The target is the small subunit of anthranilate 1,2-dioxygenase, a bacterial enzyme that breaks down anthranilate.

Target sequence: MTMTEISDTPALRARLRDFYDDYAYCLDEDRLEDWPGFFTEDCHYRVLSRENHDAGLPLGLIYCMNKNMLRDRVTALRETTMFEPRSLRHFISGVRVLEVQGDHIVAQANFAVMESLSDREPTLNMVGRYLDVLRATPEGLAFSRRDCVYDNYRVRTSLIVPI

The binder is a 65-residue miniprotein with three helices.

Starting design: MSLEEMVKIYKEIIDELYGPDDSEEVREYYEAVEEFMEADSDREESLAFQKTEILFHMLLHQANQ

The predicted pose of the binder on its target:
Amino acid sequence: MTMTEISDTPALRARLRDFYDDYAYCLDEDRLEDWPGFFTEDCHYRVLSRENHDAGLPLGLIYCMNKNMLRDRVTALRETTMFEPRSLRHFISGVRVLEVQGDHIVAQANFAVMESLSDREPTLNMVGRYLDVLRATPEGLAFSRRDCVYDNYRVRTSLIVPI
Amino acid sequence: MSLEEMVKIYKEIIDELYGPDDSEEVREYYEAVEEFMEADSDREESLAFQKTEILFHMLLHQANQ
């Protein structure tokens, strides 16, 4: 089935929870090379403040306009010498389906990400909402758009890794 | 907004904050900007952009410490 009509069902909600959990697992285990696989080829991915998002301003912490840019982000992160290693832990909750139309799903979820540097106690890195558009394909679900909109008035570290 | 427009904004901010600073981290940033300006392919441009954006936010955060 190359084009699948999707309905908002308990089965769809279960698929979404699994997909979000798999995404979080991927990032938390530092499997960044697998991260672009969660997206369509012509996706958009952004991490930006609530203020900039609500104002329609484009600048944020991360901006990728297709899957190739996600791949290149991973390469850049692995090659940047100034990056301090850290452990991340995603908590994703409150997954909500907002719209289902054809093979497109509009959804949102809350996120909180804790971080630990090697010599420090865990701290809150970022909290906010994912604002998502997903596609249903024969291979499974994929993000065509993910805006990671953070609520932090002050980002405590230079967080540059995918959320 | 285009990648070129974004890099222009990033460069203006870093130029003002760091000026003629020749530290290792600032050199790495300007090397990434040069790679972006000199890119011959979409892949080279994208990779250099990602490096530039990473280093921009690290330097911006460092300047605020």
């Amino acid at each position: 089935m190359t084009m699948t009509e999707i309905s908002d069902t308990p089965a769809l909600r279960a698929r979404l929870r699994d997909f979000y959990d798999d995404y979080a697992y991927c990032l938390d285990e530092d499997r960044l090379e697998d991260w672009p696989g969660f997206f369509t080829e012509d996706c958009h991915y952004r991490v930006l403040s609530r203020e900039n998002h609500d104002a329609g301003l484009p600048l944020g912490l991360i901006y990728c306009m297709n899957k190739n840019m996600l791949r290149d982000r991973v390469t850049a992160l692995r090659e940047t010498t100034m990056f301090e290693p850290r452990s991340l832990r995603h908590f994703i909750s409150g997954v909500r389906v907002l719209e289902v139309q054809g093979d497109h799903i509009v959804a949102q979820a809350n996120f909180a990400v804790m971080e630990s540097l090697s010599d420090r106690e865990p701290t809150l890195n970022m909290v906010g909402r994912y604002l998502d558009v997903l596609r249903a394909t024969p291979e499974g679900l994929a993000f065509s758009r993910r805006d990671c909109v953070y609520d932090n008035y002050r980002v405590r570290t230079s967080l540059i890794v995918p959320i | 907004m285009s990648l070129e427009e974004m890099v222009k904004i990033y460069k203006e901010i870093i130029d003002e904050l760091y000026g003629p600073d020749d530290s290792e981290e600032v050199r790495e940033y300007y090397e990434a900007v040069e790679e972006f300006m000199e890119a011959d392919s979409d892949r080279e441009e994208s990779l250099a952009f990602q490096k530039t954006e990473i280093l921009f936010h690290m330097l911006l955060h460092q300047a605020n410490q």

The site spans a loop and strand of the target from P58 to M65, a helical face from N68 to E79, and loops at T80 to F83 and V155 to I160. The binder lays its third helix across this surface, while its N-terminal end sits near the target's L59 and Y63. None of these binders has been made or assayed, so every structure and outcome is a computed prediction. Each variant is built on and compared with the template, the best design so far.

## Position 49

Swapping F to L at position 49 is predicted to leave binding about the same. F49, in the third helix, rests against the target's M69, whereas the smaller leucine finds no lasting partner. The binder's M1 and L3 also lose contacts, apparently at little cost. The starting design remains the template.

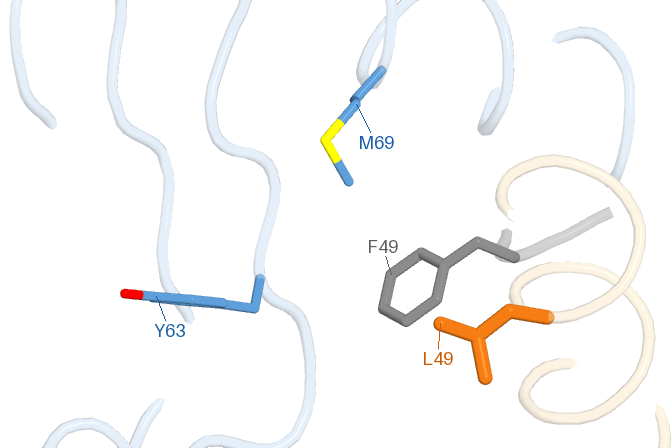
F to L at position 49 near Y63 and M69, with the old side chain gray, the new one orange and target residues blue. Dashes in these pictures mark polar contacts in a single prediction; the text counts only contacts that most of the models share.

## Positions 53 and 61

Changing E to Q at position 53 and H to N at position 61 has no clear effect on predicted binding. Q53 keeps the hydrogen bond to the target's Y63 backbone and replaces a salt bridge to R73 with a hydrogen bond. N61 touches only T157, where histidine also reached R156 and S158. A neutral polar group seems adequate beside R73, but neither swap is kept.

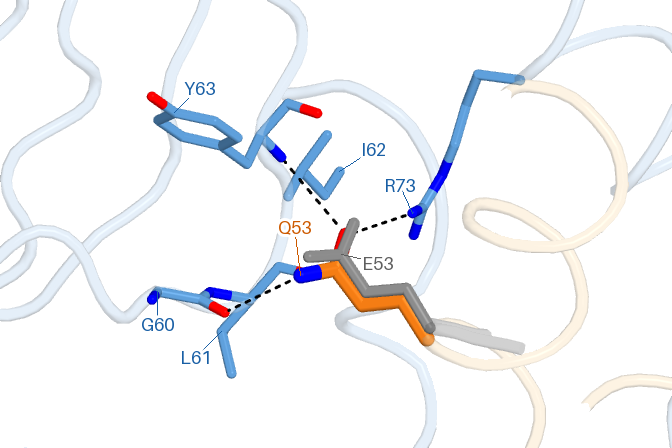
E to Q at position 53, with the target's G60 to Y63 and R73.

## Positions 43 and 50

The variant with R to H at position 43 and Q to N at position 50 is predicted to strengthen binding greatly. H43 hydrogen bonds to the target's D72, replacing a salt bridge. N50 retains glutamine's contacts with D72 and R73 and adds a hydrogen bond to the M69 backbone. The shorter amide may fit this spot better, although the credit cannot be divided between the swaps. Both enter the template.

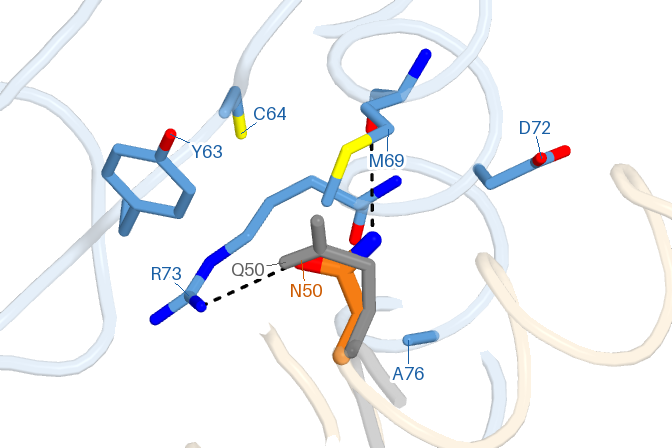
Q to N at position 50, with target residues including M69, D72 and R73.

## Positions 53 and 54

Combining E to Q at position 53 with I to H at position 54 is predicted to weaken binding sharply. The variant cannot be placed reliably on the target. In the template, I54 nestles against the target's R73, A76 and L77, a largely nonpolar surface that may suit a polar ring poorly. Since Q53 was tolerated earlier, suspicion falls on H54.

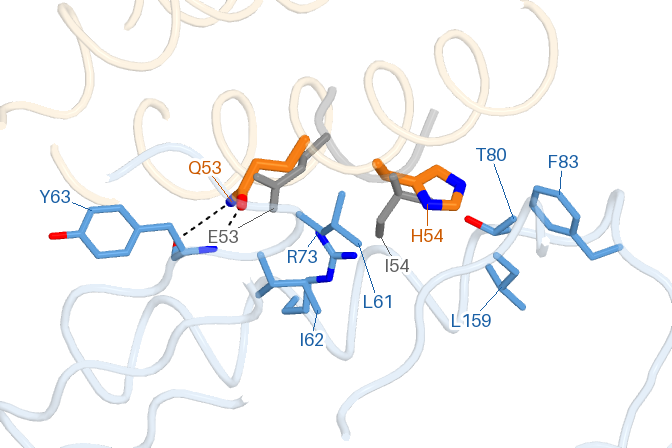
I to H at position 54 and E to Q at position 53, near the target's Y63, R73 and T80.

## Positions 10 and 51

With Y to T at position 10 and K to A at position 51, binding is predicted to weaken greatly. Y10, in the first helix, lies against the target's L59, which threonine only grazes. K51 runs along A76 and forms a salt bridge with E79, but alanine has neither the reach nor the charge. Either loss could matter, and the template stands.

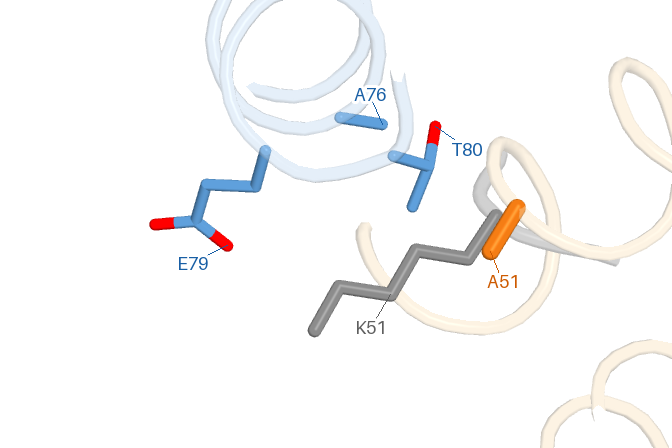
K to A at position 51, with the target's A76, E79 and T80.

## Positions 47 and 58

Swapping L to K at position 47 and M to E at position 58 is predicted to weaken binding severely, and no dependable arrangement of the complex emerges. In the template, L47 covers the target's D72, T75 and A76, and M58 touches F83. Both swaps put charge where a nonpolar side chain lay, which may make these surfaces costly to bury.

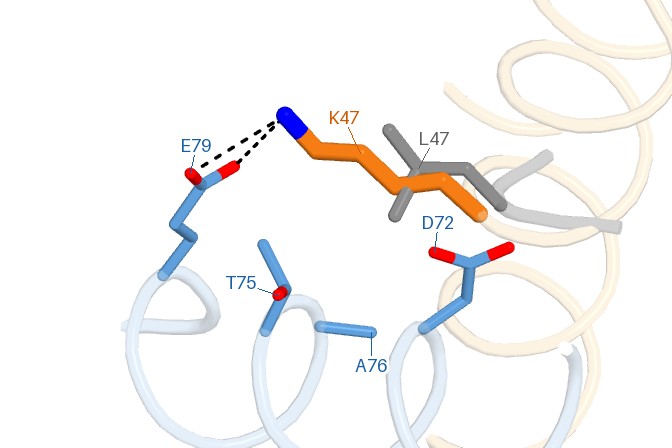
L to K at position 47, with the target's D72, T75, A76 and E79.

## Positions 1 and 50

A large loss of predicted binding follows M to Y at position 1 together with N to W at position 50. Y1 gives up methionine's contact with the target's P58. W50 spreads onto I62 and C64 and keeps the bond to the M69 backbone, but loses the one to R73. The binder shifts, and its L3 leaves Y63, M65 and M69. The bulky ring may gain local contacts at the expense of overall fit.

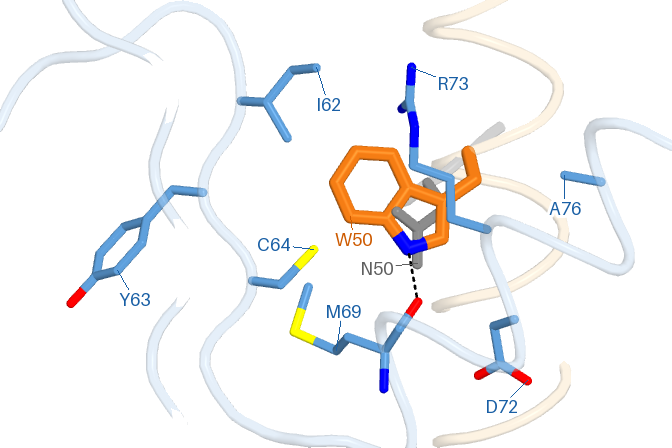
N to W at position 50, with target residues including I62, C64, M69 and R73.

## Position 57

On its own, H to Q at position 57 is predicted to weaken binding. H57 hydrogen bonds to the backbone of the target's L61 and lies against L61 and I160. Glutamine touches L159 and I160 but lacks that bond. Histidine's compact ring probably combines packing and hydrogen bonding in a way the flexible amide cannot, so H57 stays.

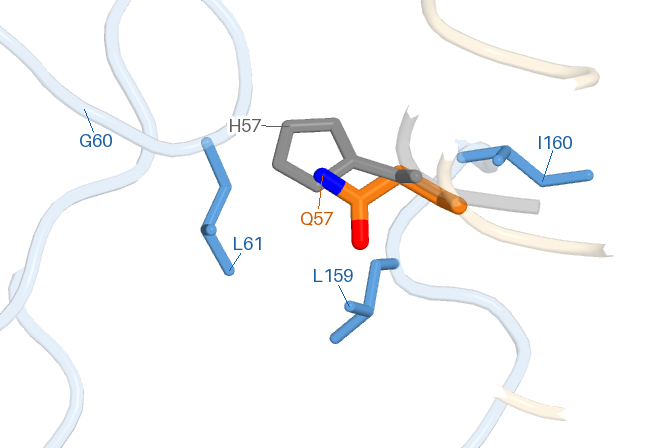
H to Q at position 57, with the target's G60, L61, L159 and I160.

## Position 10

The swap of Y to F at position 10 is predicted to weaken binding. Only a hydroxyl is removed, yet the ring no longer holds against the target's L59, and the binder's M6 loses L59 too. The hydroxyl may help position the first helix, though the contacts do not show how. Tyrosine is retained.

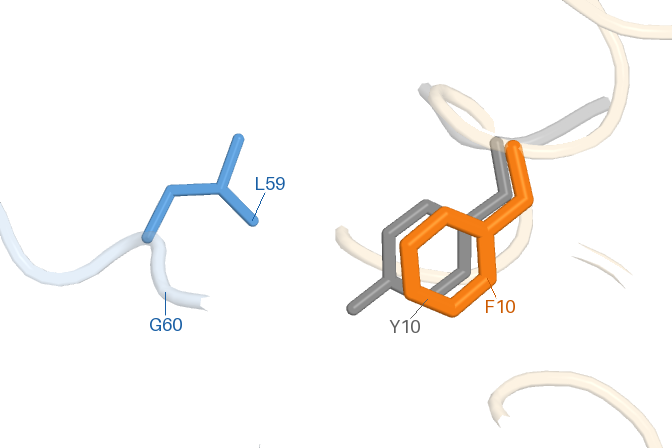
Y to F at position 10, with the target's L59 and G60.

## Positions 50 and 51

Changing N to E at position 50 and K to S at position 51 is predicted to weaken binding greatly, leaving the binder's placement uncertain. Glutamate would bring negative charge next to the target's D72 and cannot donate the hydrogen bond that N50 offers the M69 backbone. Serine cannot reproduce the salt bridge to E79. Either could explain the result.

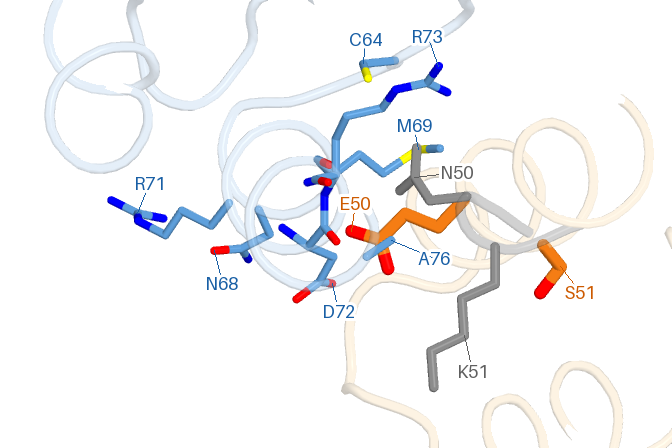
N to E at position 50 and K to S at position 51, laid onto the template's pose near the target's M69, D72, R73 and A76.

## Position 47

Swapping L to A at position 47 is predicted to weaken binding sharply. Alanine just brushes the target's D72, leaving T75 and A76 behind. The binder's N50 also loses its bond to R73, and K51 loses A76 and E79. Leucine's bulk therefore seems to seat this whole stretch of helix, and it remains in the template.

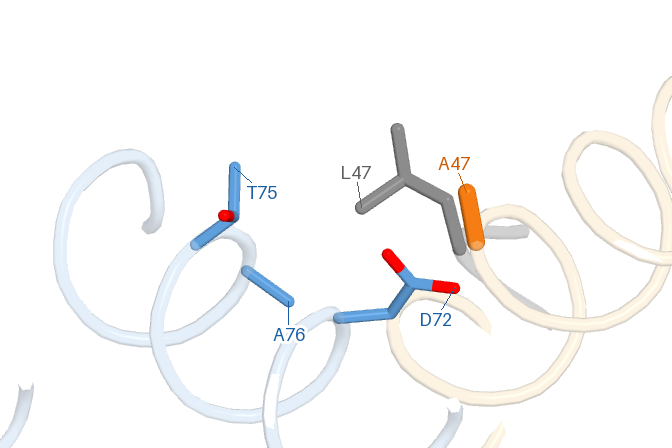
L to A at position 47, with the target's D72, T75 and A76.

## Positions 53 and 54 again

Predicted binding falls steeply with E to I at position 53 and I to V at position 54, and the complex has no trustworthy geometry. Isoleucine's side chain cannot hydrogen bond to the target's Y63 backbone or R73, while valine offers less to the surface around A76 and L77. Both are also branched near the backbone, which helices tend to disfavor. Their effects cannot be separated.

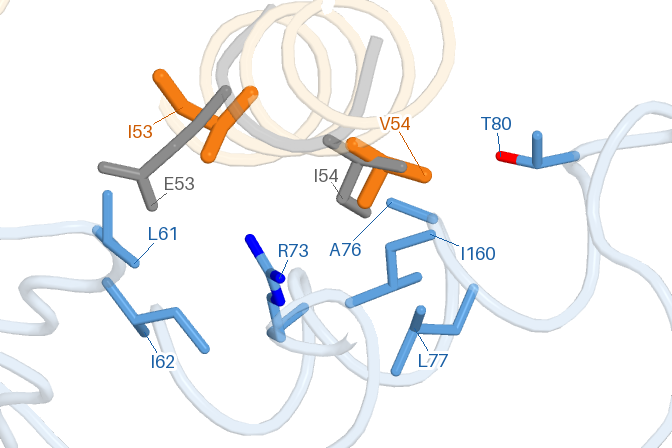
I to V at position 54 and E to I at position 53, near the target's I62, R73, A76 and L77.

## Positions 10 and 57

Pairing Y to L at position 10 with H to Y at position 57 is predicted to weaken binding greatly. L10 fails to hold the target's L59. Y57 touches L159 but gives up I160 and the bond to the L61 backbone. The binder's M1 and L3 lose contacts as well. This echoes the single swaps at both positions, and the template is unchanged.

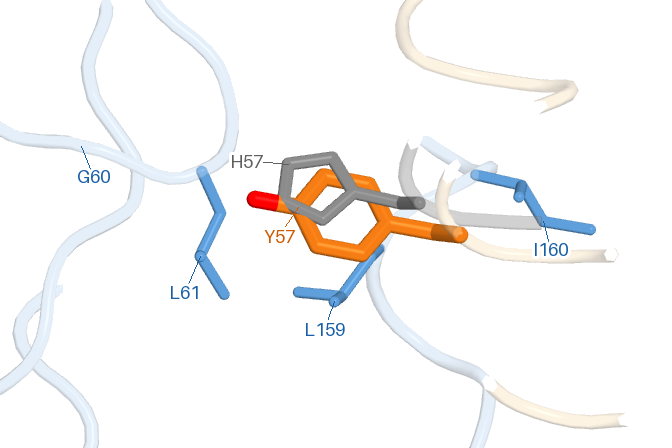
H to Y at position 57, with the target's G60, L61, L159 and I160.

## Positions 25 and 61

Swapping E to L at position 25 and H to F at position 61 is predicted to strengthen binding. In the second helix, L25 meets the target's M82, where the template's glutamate had no stable partner. F61 lies along R156 as well as the T157 and S158 that histidine touched. Added nonpolar contact plausibly explains the gain, though neither swap is isolated. Both are carried forward.

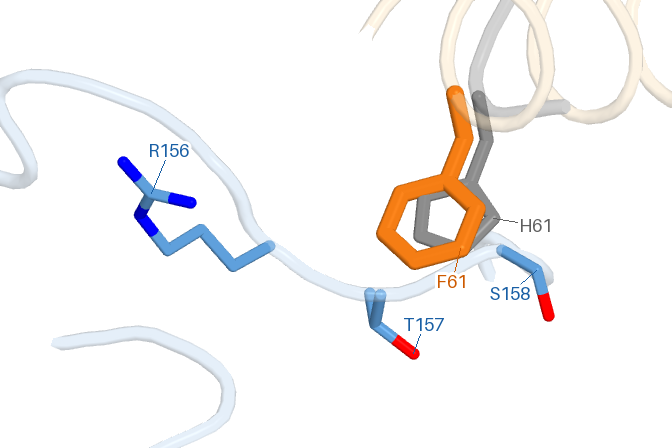
H to F at position 61, with the target's R156, T157 and S158.

## Positions 53 and 58

The variant with E to S at position 53 and M to K at position 58 is predicted to bind about as well as the template. S53 still hydrogen bonds to the target's R73 and trades the Y63 backbone for that of L61. K58 keeps contact with F83 and bonds to the M82 backbone. Position 58 can apparently accept a charge on a long side chain, but neither swap is adopted.

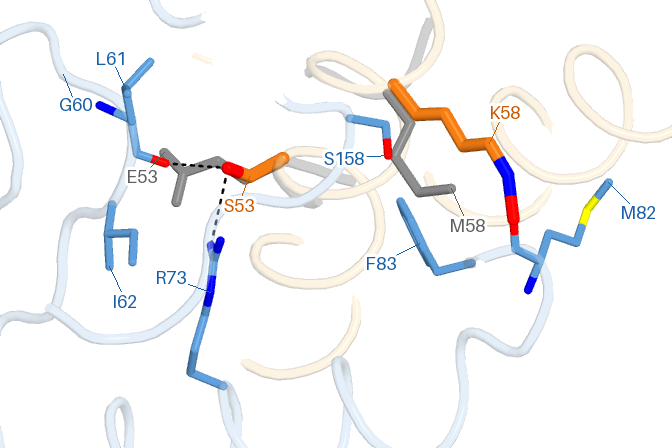
E to S at position 53 and M to K at position 58, near the target's L61, R73, M82 and F83.

## Position 6

Changing M to R at position 6 is predicted to strengthen binding. Methionine lies against the target's L59 and Y63. Arginine keeps Y63 and adds a hydrogen bond to the P58 backbone. Its long stem and polar tip seem well suited to a spot with both an aromatic ring and an accessible backbone. R6 joins the template.

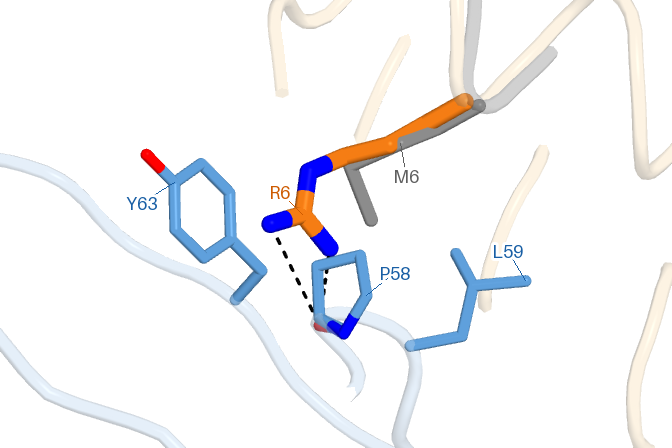
M to R at position 6, with the target's P58, L59 and Y63.

## Position 6 again

With R to W at position 6, binding is predicted to weaken greatly. Tryptophan touches the target's P58 and L59 but loses Y63 and the backbone bond. The binder's L3 also leaves Y63 and M69, and new contacts along the third helix do not compensate. A broad, rigid ring may fit here less well than a slender chain, so R6 stays.

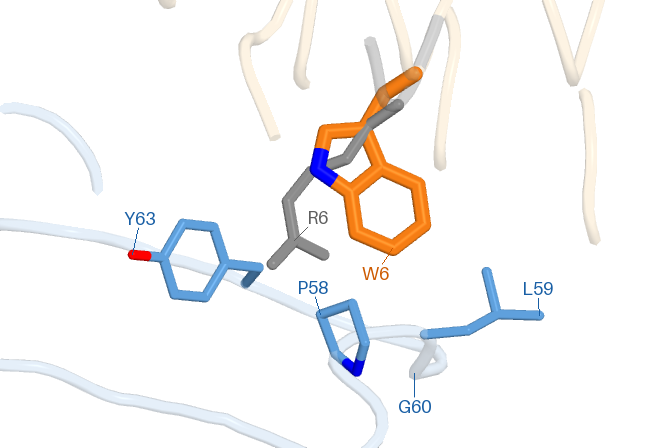
R to W at position 6, with the target's P58, L59, G60 and Y63.

## Positions 10 and 47

Swapping Y to D at position 10 and L to P at position 47 is predicted to weaken binding severely, with no reliable binding mode. Aspartate would put a charge near the target's L59, which Y10 now touches only lightly. Proline removes leucine's cover of D72, T75 and A76 and probably distorts the third helix. Neither swap is kept.

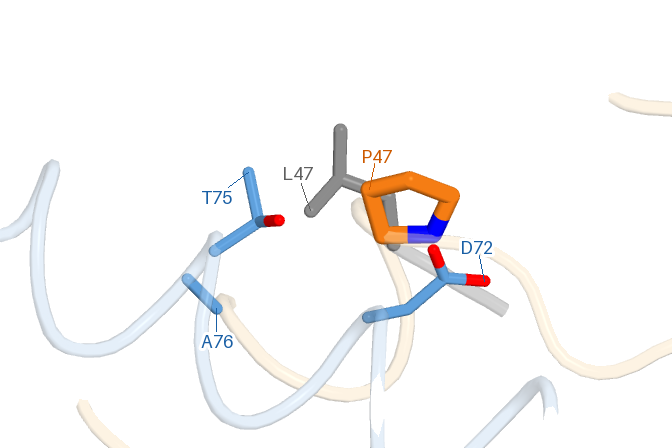
L to P at position 47, laid onto the template's pose beside the target's D72, T75 and A76.

## What the target favors

The best design is the template that acquired R6, and it also carries L25, H43, N50 and F61. It is predicted to bind far more strongly than the starting design, with a confidently modelled interface.

Final design: MSLEERVKIYKEIIDELYGPDDSELVREYYEAVEEFMEADSDHEESLAFNKTEILFHMLLFQANQ

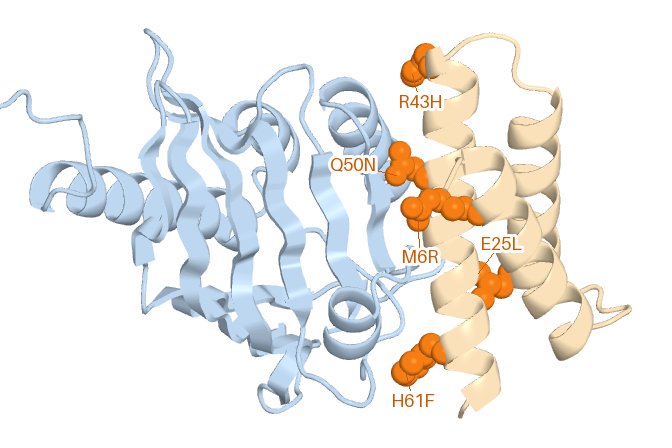
The final complex, with the target pale blue, the binder pale orange and side chains that differ from the start as orange spheres.

The predictions favor an interface carried by the binder's third helix. Position 47 wants leucine's nonpolar bulk against the target's D72, T75 and A76, and position 57 wants histidine, which bonds to the backbone at G60 or L61. Evidence from paired swaps supports H43 beside D72, a small amide at 50 between M69 and R73, a lysine at 51 reaching E79, and isoleucine at 54 against A76 and L77. Position 53 accepts several side chains that hydrogen bond to R73, and positions 49 and 58 allow some variation. F61 and L25 are favored as a pair, although L25's contact with M82 does not persist in the final model.

In the first helix, the predictions favor arginine at 6, spanning the target's P58 backbone and Y63, and tyrosine at 10 despite its light contact. They argue against shrinking L47, replacing Y10 or H57, and placing tryptophan at 6. Less directly, they discourage charge or proline at 47, bulk or negative charge at 50, shortening K51, a nonpolar residue at 53, and a smaller or polar one at 54.